The target is a UPF0033 domain-containing protein from unclassified Planctomycetota.

Target sequence: MDVVRVDLRGVPCPLNLVKAKLAIEKIPVGDILEIDLDGGEPIRNLPVSLGRQGQEILETTKHENHFSLKVRRRL

Starting nanobody, numbered sequentially along the chain: QVQLVESGGGLVQPGGSLRLSCAASGFTFSDADMNWYRQVPGQGLEWVTSILAKGITVYADSVKGRFTVSRDNPKSTVSLQMNSLKPEDTGVYYCMADPGIFSSDKHWGQGTQVTVSS

Predicted starting complex, target first:
Amino acid sequence: MDVVRVDLRGVPCPLNLVKAKLAIEKIPVGDILEIDLDGGEPIRNLPVSLGRQGQEILETTKHENHFSLKVRRRL
Amino acid sequence: QVQLVESGGGLVQPGGSLRLSCAASGFTFSDADMNWYRQVPGQGLEWVTSILAKGITVYADSVKGRFTVSRDNPKSTVSLQMNSLKPEDTGVYYCMADPGIFSSDKHWGQGTQVTVSS
Repeated sequence: MDVVRVDLRGVPCPLNLVKAKLAIEKIPVGDILEIDLDGGEPIRNLPVSLGRQGQEILETTKHENHFSLKVRRRL
Repeated sequence: QVQLVESGGGLVQPGGSLRLSCAASGFTFSDADMNWYRQVPGQGLEWVTSILAKGITVYADSVKGRFTVSRDNPKSTVSLQMNSLKPEDTGVYYCMADPGIFSSDKHWGQGTQVTVSS
């Protein structure tokens, strides 16, 4: 099973949350979405917001210039 | 070949209005998220607003209540109605198409100048 990836670097709040929700809706329940994010407000806020919506936050990874977030679709 | 052509820019006094248009071709317009960005003098590129393929609109705080984005899928156009314009709205306004949420291919127009000045 390949991990589905979406690149939201350069996408500001609140647009990044809207796009993340739409991307999650496009994968099967139980599947994993990996989201690339900028540091700062995006990586601070998006995992919290998605978790509050009932999705499963699996991990956050810091890379040299950005972050990635793995989210399992629960809903 | 993808093309985005902005029009409707110009010189306007503070408090005035302008309506920008972006004519699109070369991709499935109805599937794309459409975006307006601006290059403000002395700053980098600033996101202004988006209208998603599903019709959801999202606005930067600096333009909420003053700007309205809309799309006409049969005509492959996106429009930006700008009311209550301020000098800080001055810049080059770019249309950008994002043809799919999982695609890295973004398409940009050439820009249209908006100048808000007495």

All structures and binding effects here are computed by a model rather than measured.

## Trial 1: Lys106Arg

Lys106, in the binder's CDR3, has no stable partner on the target and becomes arginine. Per the model, binding moves upward from the starting design, and this variant becomes the current lead.

Arg106 hydrogen-bonds to the backbone of target Asp7 and Arg9, probably because its guanidinium spreads several donors farther than lysine can. Elsewhere, binder Asp33 settles against target Lys19, and binder Tyr37 bonds to the backbone of target Gly10.

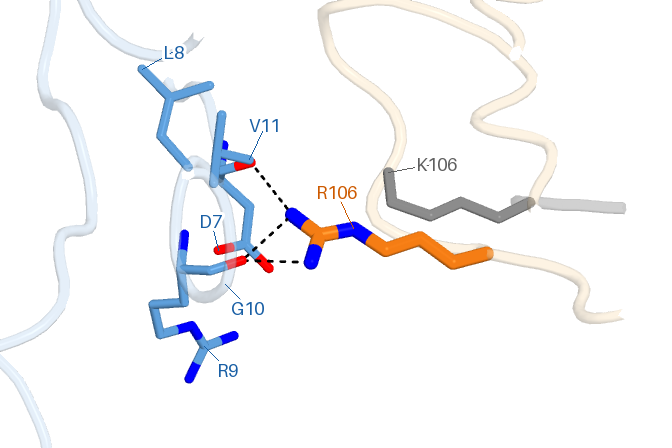
Lys106Arg beside target Asp7 through Val11, with the old side chain gray, the new one orange and target residues blue. Only one of the repeated predictions is pictured each time, with dashes for its possible hydrogen bonds; the description keeps to bonds found in a majority of the models.

## Trial 2: Asp98Glu and Gly100Ser

CDR3 is changed by Asp98Glu and Gly100Ser; Asp98 forms a salt bridge with target Lys19, while Gly100 makes no lasting contact. What follows for predicted binding is essentially no net effect, so the lead stays.

Glu98 keeps the bridge, Ser100 finds no partner, and binder Asp33 loses its packing against target Lys19. The longer acid seems to do the same job.

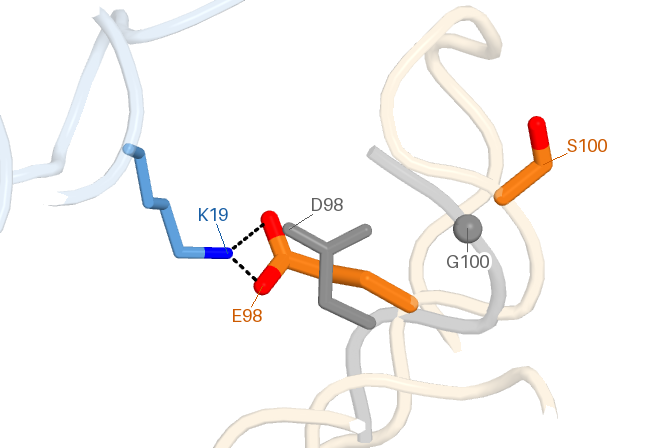
Asp98Glu and Gly100Ser with target Lys19.

## Trial 3: Ile56Arg

Ile56, in CDR2, rests against target Leu22. With Ile56Arg, the modelled association seems to hold, and the lead is unchanged.

Arg56 leans on target Val18 instead, and binder Asp33 again loses its packing against target Lys19. Arginine's aliphatic stem may stand in for isoleucine along this helix.

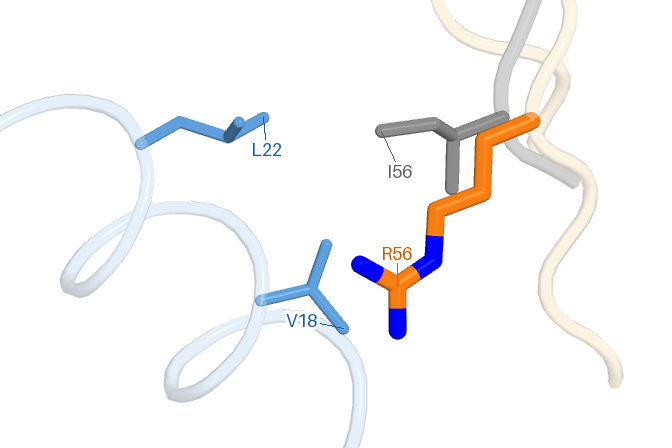
Ile56Arg with target Val18 and Leu22.

## Trial 4: Val58Asp

Val58, in CDR2, sits against target Pro14 and Leu15 and becomes aspartate. By the model's reckoning, the variant is a far weaker binder than the current lead.

It cannot be placed reliably on the target, so there are no new contacts to read. Stripping water from a carboxylate against this hydrophobic patch is probably too costly.

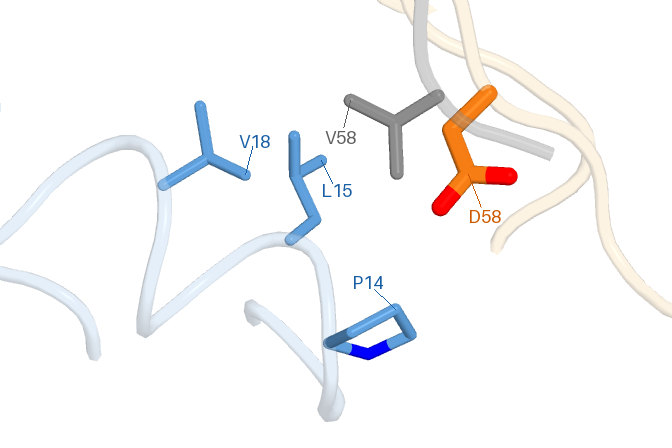
Val58Asp with target Pro14, Leu15 and Val18.

## Trial 5: Asp33Arg and Arg106Leu

Asp33Arg reverses the CDR1 charge that lies against target Lys19 in a salt bridge, and Arg106Leu removes the donors to the backbone of target Asp7 and Arg9. Relative to the current lead, the pair is predicted to bind far worse.

No dependable complex emerges. Charge repulsion and lost hydrogen bonds are both plausible causes, and this trial cannot separate them.

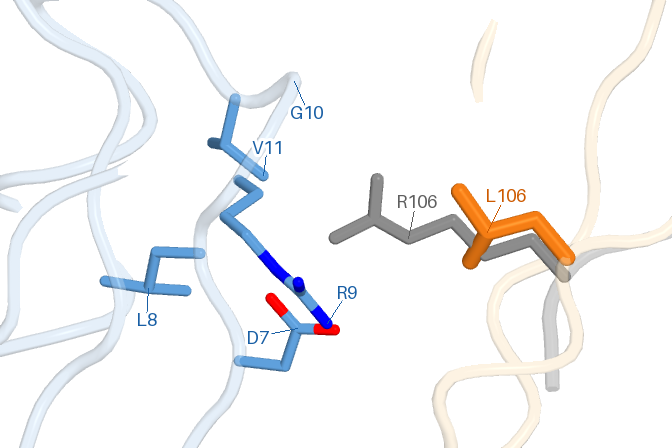
Arg106Leu, laid onto the earlier design's pose, with target Asp7 through Val11.

## Trial 6: Asp33Asn

Asp33Asn keeps the shape of the binder residue paired with target Lys19 but removes its charge. Against the target, it makes for a far worse predicted binder.

The model settles on no trustworthy arrangement. Since the mutation is so conservative in size, the charge at position 33 is probably what matters.

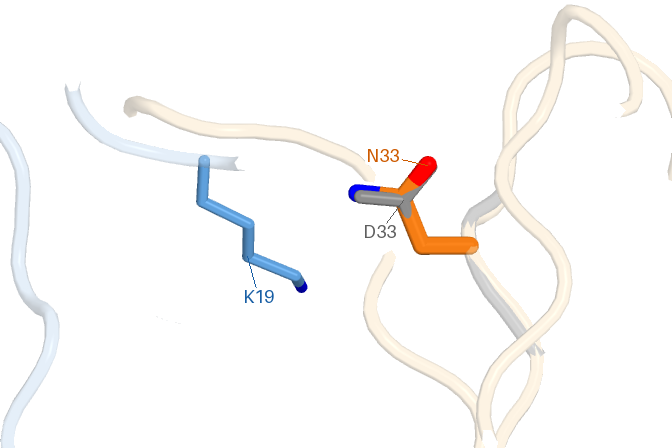
Asp33Asn, laid onto the earlier design's pose, with target Lys19.

## Trial 7: Asp33Thr and Ser50Thr

Threonine replaces both binder Asp33, the partner of target Lys19, and CDR2 Ser50, which touches target Leu15. Per the model, binding moves sharply downward from the current lead.

Again the binder's placement is uncertain. Losing the acid could suffice, given Asp33Asn, so we learn little about Ser50Thr.

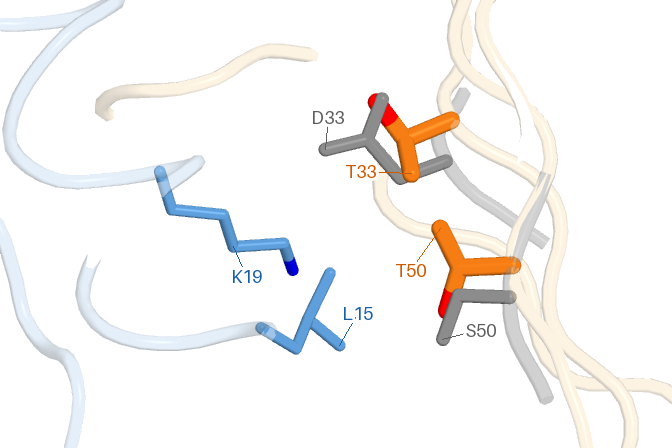
Asp33Thr and Ser50Thr with target Leu15 and Lys19.

## Trial 8: Lys54Glu and Asp98Thr

The binder is changed by Lys54Glu, at a CDR2 position with no persistent contact in the current lead, and Asp98Thr, which removes an acid bridged to target Lys19. What follows for predicted binding is enhancement, and both mutations join the lead.

Glu54 forms a salt bridge with target Lys26, while Thr98 only grazes target Lys19. Two hydrogen bonds to the target backbone go, from binder Tyr37 to Gly10 and from binder Arg106 to Asp7. Turning a like charge into an opposite one near Lys26 plausibly drives the gain, though neither mutation is tested alone. The acid at 98 appears dispensable here.

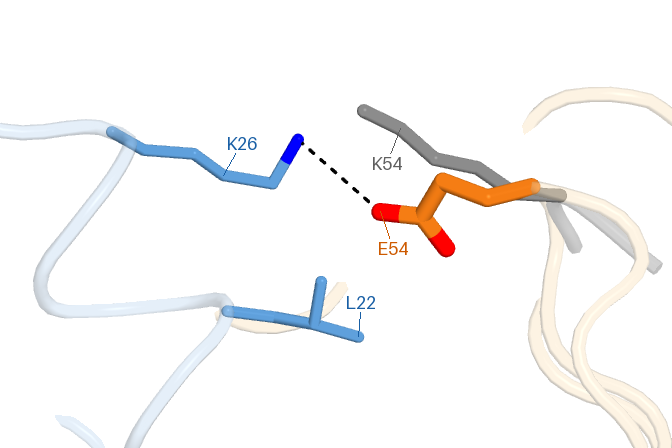
Lys54Glu with target Leu22 and Lys26.

## Trial 9: Ile101Trp

Ile101, in CDR3, nestles among Lys19, Leu22, Ala23 and Lys26 on the target helix. With Ile101Trp, the modelled association seems to deteriorate greatly.

Trp101 touches the same residues, and binder Arg106 even gains a backbone hydrogen bond and a salt bridge with target Asp7, but binder Phe102 comes off target Ala23. The indole may be too bulky to share this surface with its neighbour.

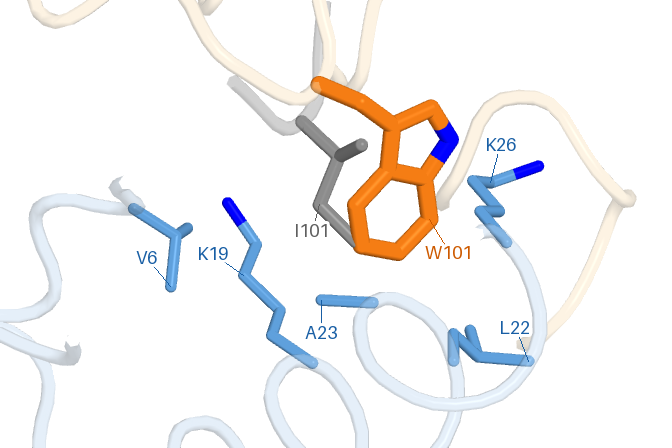
Ile101Trp with target Val6, Lys19, Leu22, Ala23 and Lys26.

## Trial 10: Tyr59Arg and Phe102Val

Tyr59Arg alters a CDR2 residue with no regular partner, and Phe102Val removes the CDR3 ring covering target Val4, Ala23 and Lys26. Relative to the current lead, the variant is expected to bind far worse.

Val102 merely brushes target Arg5, and Arg59 stays unengaged. Binder Ser104 gains a hydrogen bond to target Asp7, but binder Ile101 loses target Lys19, Leu22 and Lys26. The ring probably helps seat the loop, although Tyr59Arg may share the blame.

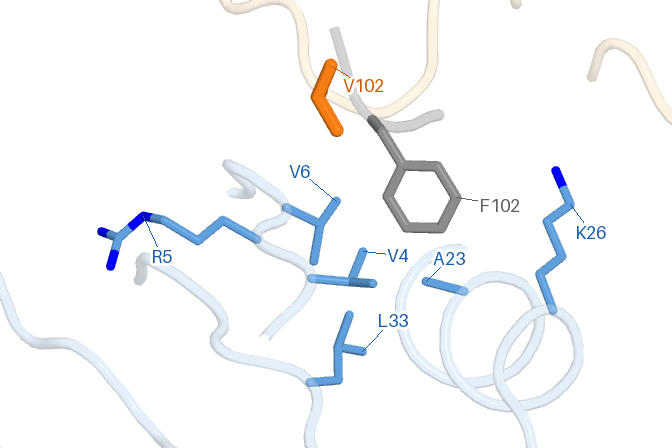
Phe102Val with target Val4, Arg5, Val6, Ala23, Lys26 and Leu33.

## Trial 11: Glu54Ile and Phe102Asp

Glu54Ile removes the binder's bridge to target Lys26, and Phe102Asp puts an acid where the ring meets target Val4, Ala23 and Lys26. Together they make for a worse binder in the prediction.

Ile54 lies against target Leu22, and Asp102 against target Val6 and Asp7. Binder Ser103 gains hydrogen bonds to the backbone of target Asp7 and Arg9, while binder Asp33 and Ile101 lose packing with target Lys19 and Lys26, respectively. The new bonds apparently cannot repay the combined loss of bridge and ring.

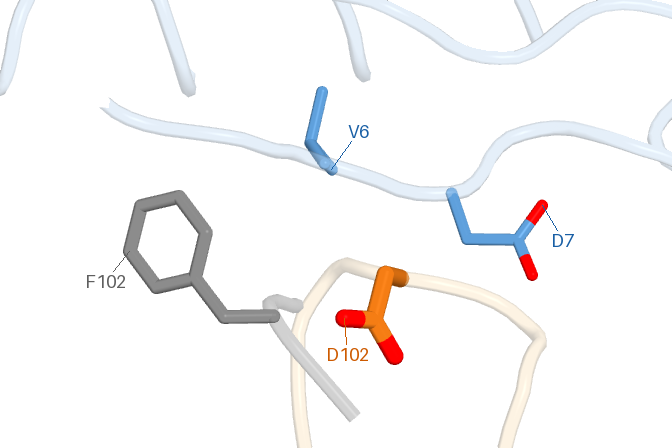
Phe102Asp with target Val6 and Asp7, the old binder laid onto the new pose.

## Trial 12: Arg106Tyr

Binder Arg106, now hydrogen-bonded to the backbone of target Arg9, becomes tyrosine. Per the model, binding falls far below that of the current lead.

No reliable binding mode is found. A rigid ring with a single hydroxyl is probably a poor substitute for arginine's flexible reach and multiple donors.

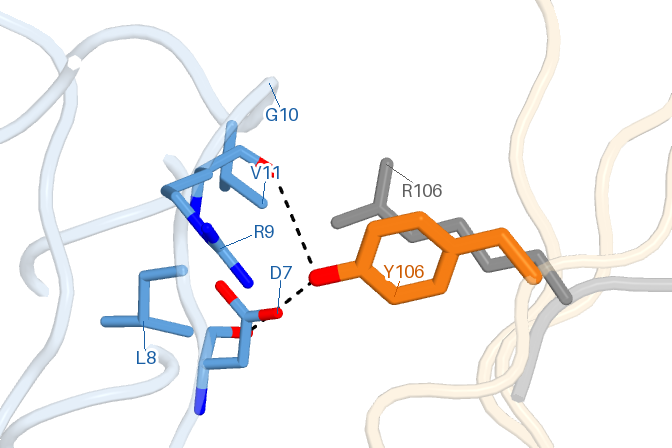
Arg106Tyr with target Asp7 through Val11.

## Trial 13: Arg106His

The binder is changed by Arg106His, at the same link to the backbone of target Arg9. What follows for computed binding is impairment.

His106 holds no consistent contact, and binder Ser104 loses its packing against target Asp7. Histidine is likely too short to reach the target backbone.

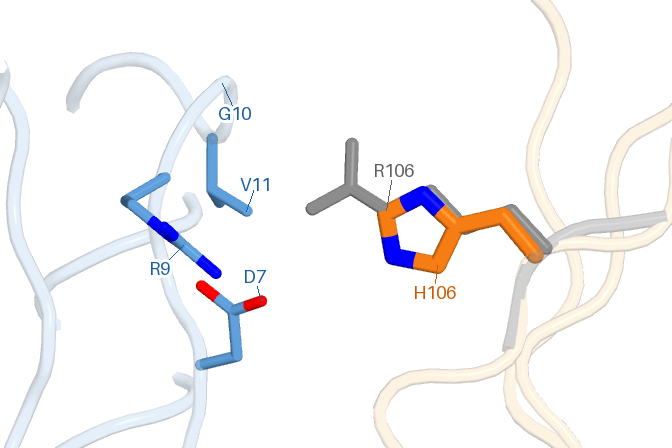
Arg106His with target Asp7, Arg9, Gly10 and Val11.

## Trial 14: Ile101Val and Ser104Ala

In CDR3, Ile101 contacts target Lys19, Leu22, Ala23 and Lys26, and Ser104 rests on target Asp7. With Ile101Val and Ser104Ala, the predicted association seems to deteriorate.

Val101 retains only target Ala23 and Lys26, and Ala104 scarcely reaches target Asp7. Both smaller side chains give up contact, so either could contribute.

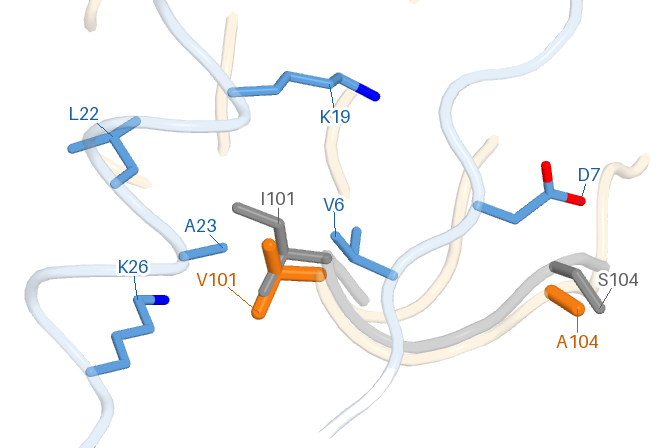
Ile101Val and Ser104Ala with target Val6, Asp7, Lys19, Leu22, Ala23 and Lys26.

## Trial 15: Asn35Asp

Asn35, in CDR1, just skims target Leu15 and becomes aspartate. By the model's reckoning, the variant is a stronger binder than the current lead, and it takes over.

Asp35 makes only glancing contact with target Leu15 and Lys19, and binder Arg106 shifts its hydrogen bond from the backbone of target Arg9 to that of Asp7. These contacts hardly explain the gain; longer-range attraction to Lys19 is a reasonable guess.

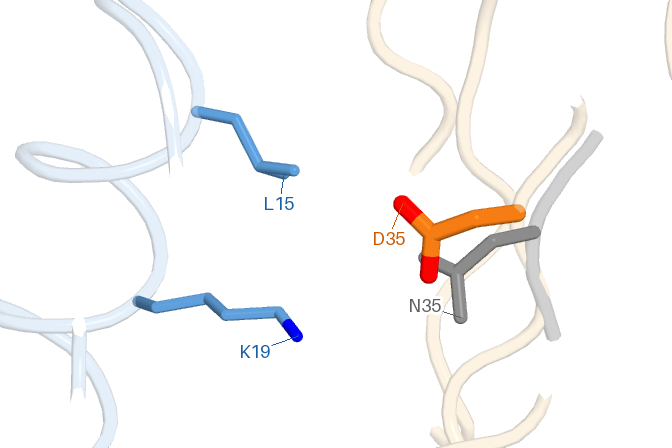
Asn35Asp with target Leu15 and Lys19.

## Trial 16: Ile101Trp

With Asp35 in place, tryptophan replaces binder Ile101, which still meets target Lys19, Leu22, Ala23 and Lys26. Relative to the current lead, the variant is predicted to bind far worse.

Trp101 keeps the other helix contacts but loses target Lys19. As trial 9 fares badly with that contact intact, a poor fit of the large ring is the likelier common cause.

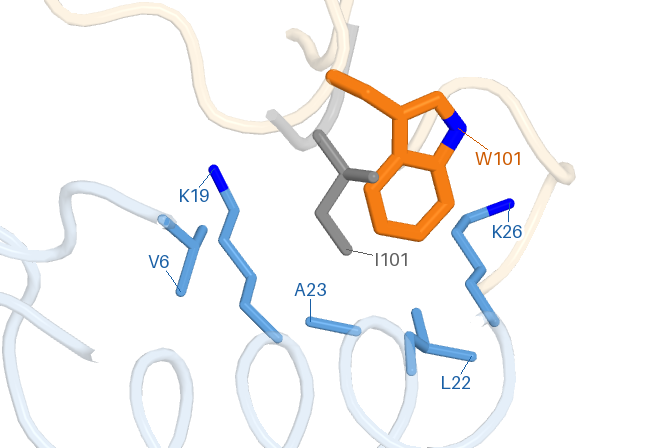
Ile101Trp beside target Val6, Lys19, Leu22, Ala23 and Lys26.

## What this target wants

The best design carries Asn35Asp, Lys54Glu, Asp98Thr and Lys106Arg, and is predicted to bind far better than the starting nanobody, in a confidently modelled complex.

Final sequence: QVQLVESGGGLVQPGGSLRLSCAASGFTFSDADMDWYRQVPGQGLEWVTSILAEGITVYADSVKGRFTVSRDNPKSTVSLQMNSLKPEDTGVYYCMATPGIFSSDRHWGQGTQVTVSS

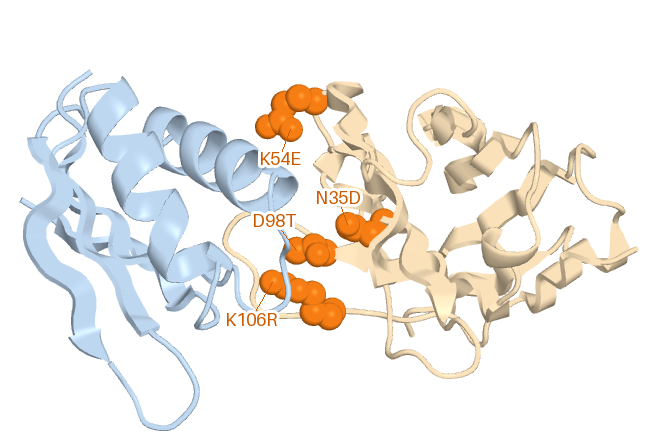
The final complex, with the target pale blue, the binder pale orange and side chains that differ from the start as orange spheres.

The predictions favor acids facing the lysines of the target helix. Binder Asp33, paired with target Lys19, is the clearest requirement, and Asp35 helps nearby. Binder Glu54 pairs with target Lys26, though its benefit is seen only alongside Thr98.

They also favor well-fitted hydrophobic side chains. Binder Ile101 lies on the helix, Phe102 spans from the helix to target Val4, and binder Val58 and framework Trp47 cover the patch around target Leu15. At the target's Asp7 to Arg9 backbone, arginine is the best residue tried at binder position 106, with Ser104 bonding to Asp7 beside it. Binder positions 56, 98 and 100 look more forgiving.

The predictions argue against neutralizing binder Asp33, putting an acid at 58, enlarging 101 to tryptophan, or replacing Arg106 with a ring. Trimming Ile101 and Ser104 or giving up Phe102 also looks unfavorable, though that evidence comes only from paired mutations.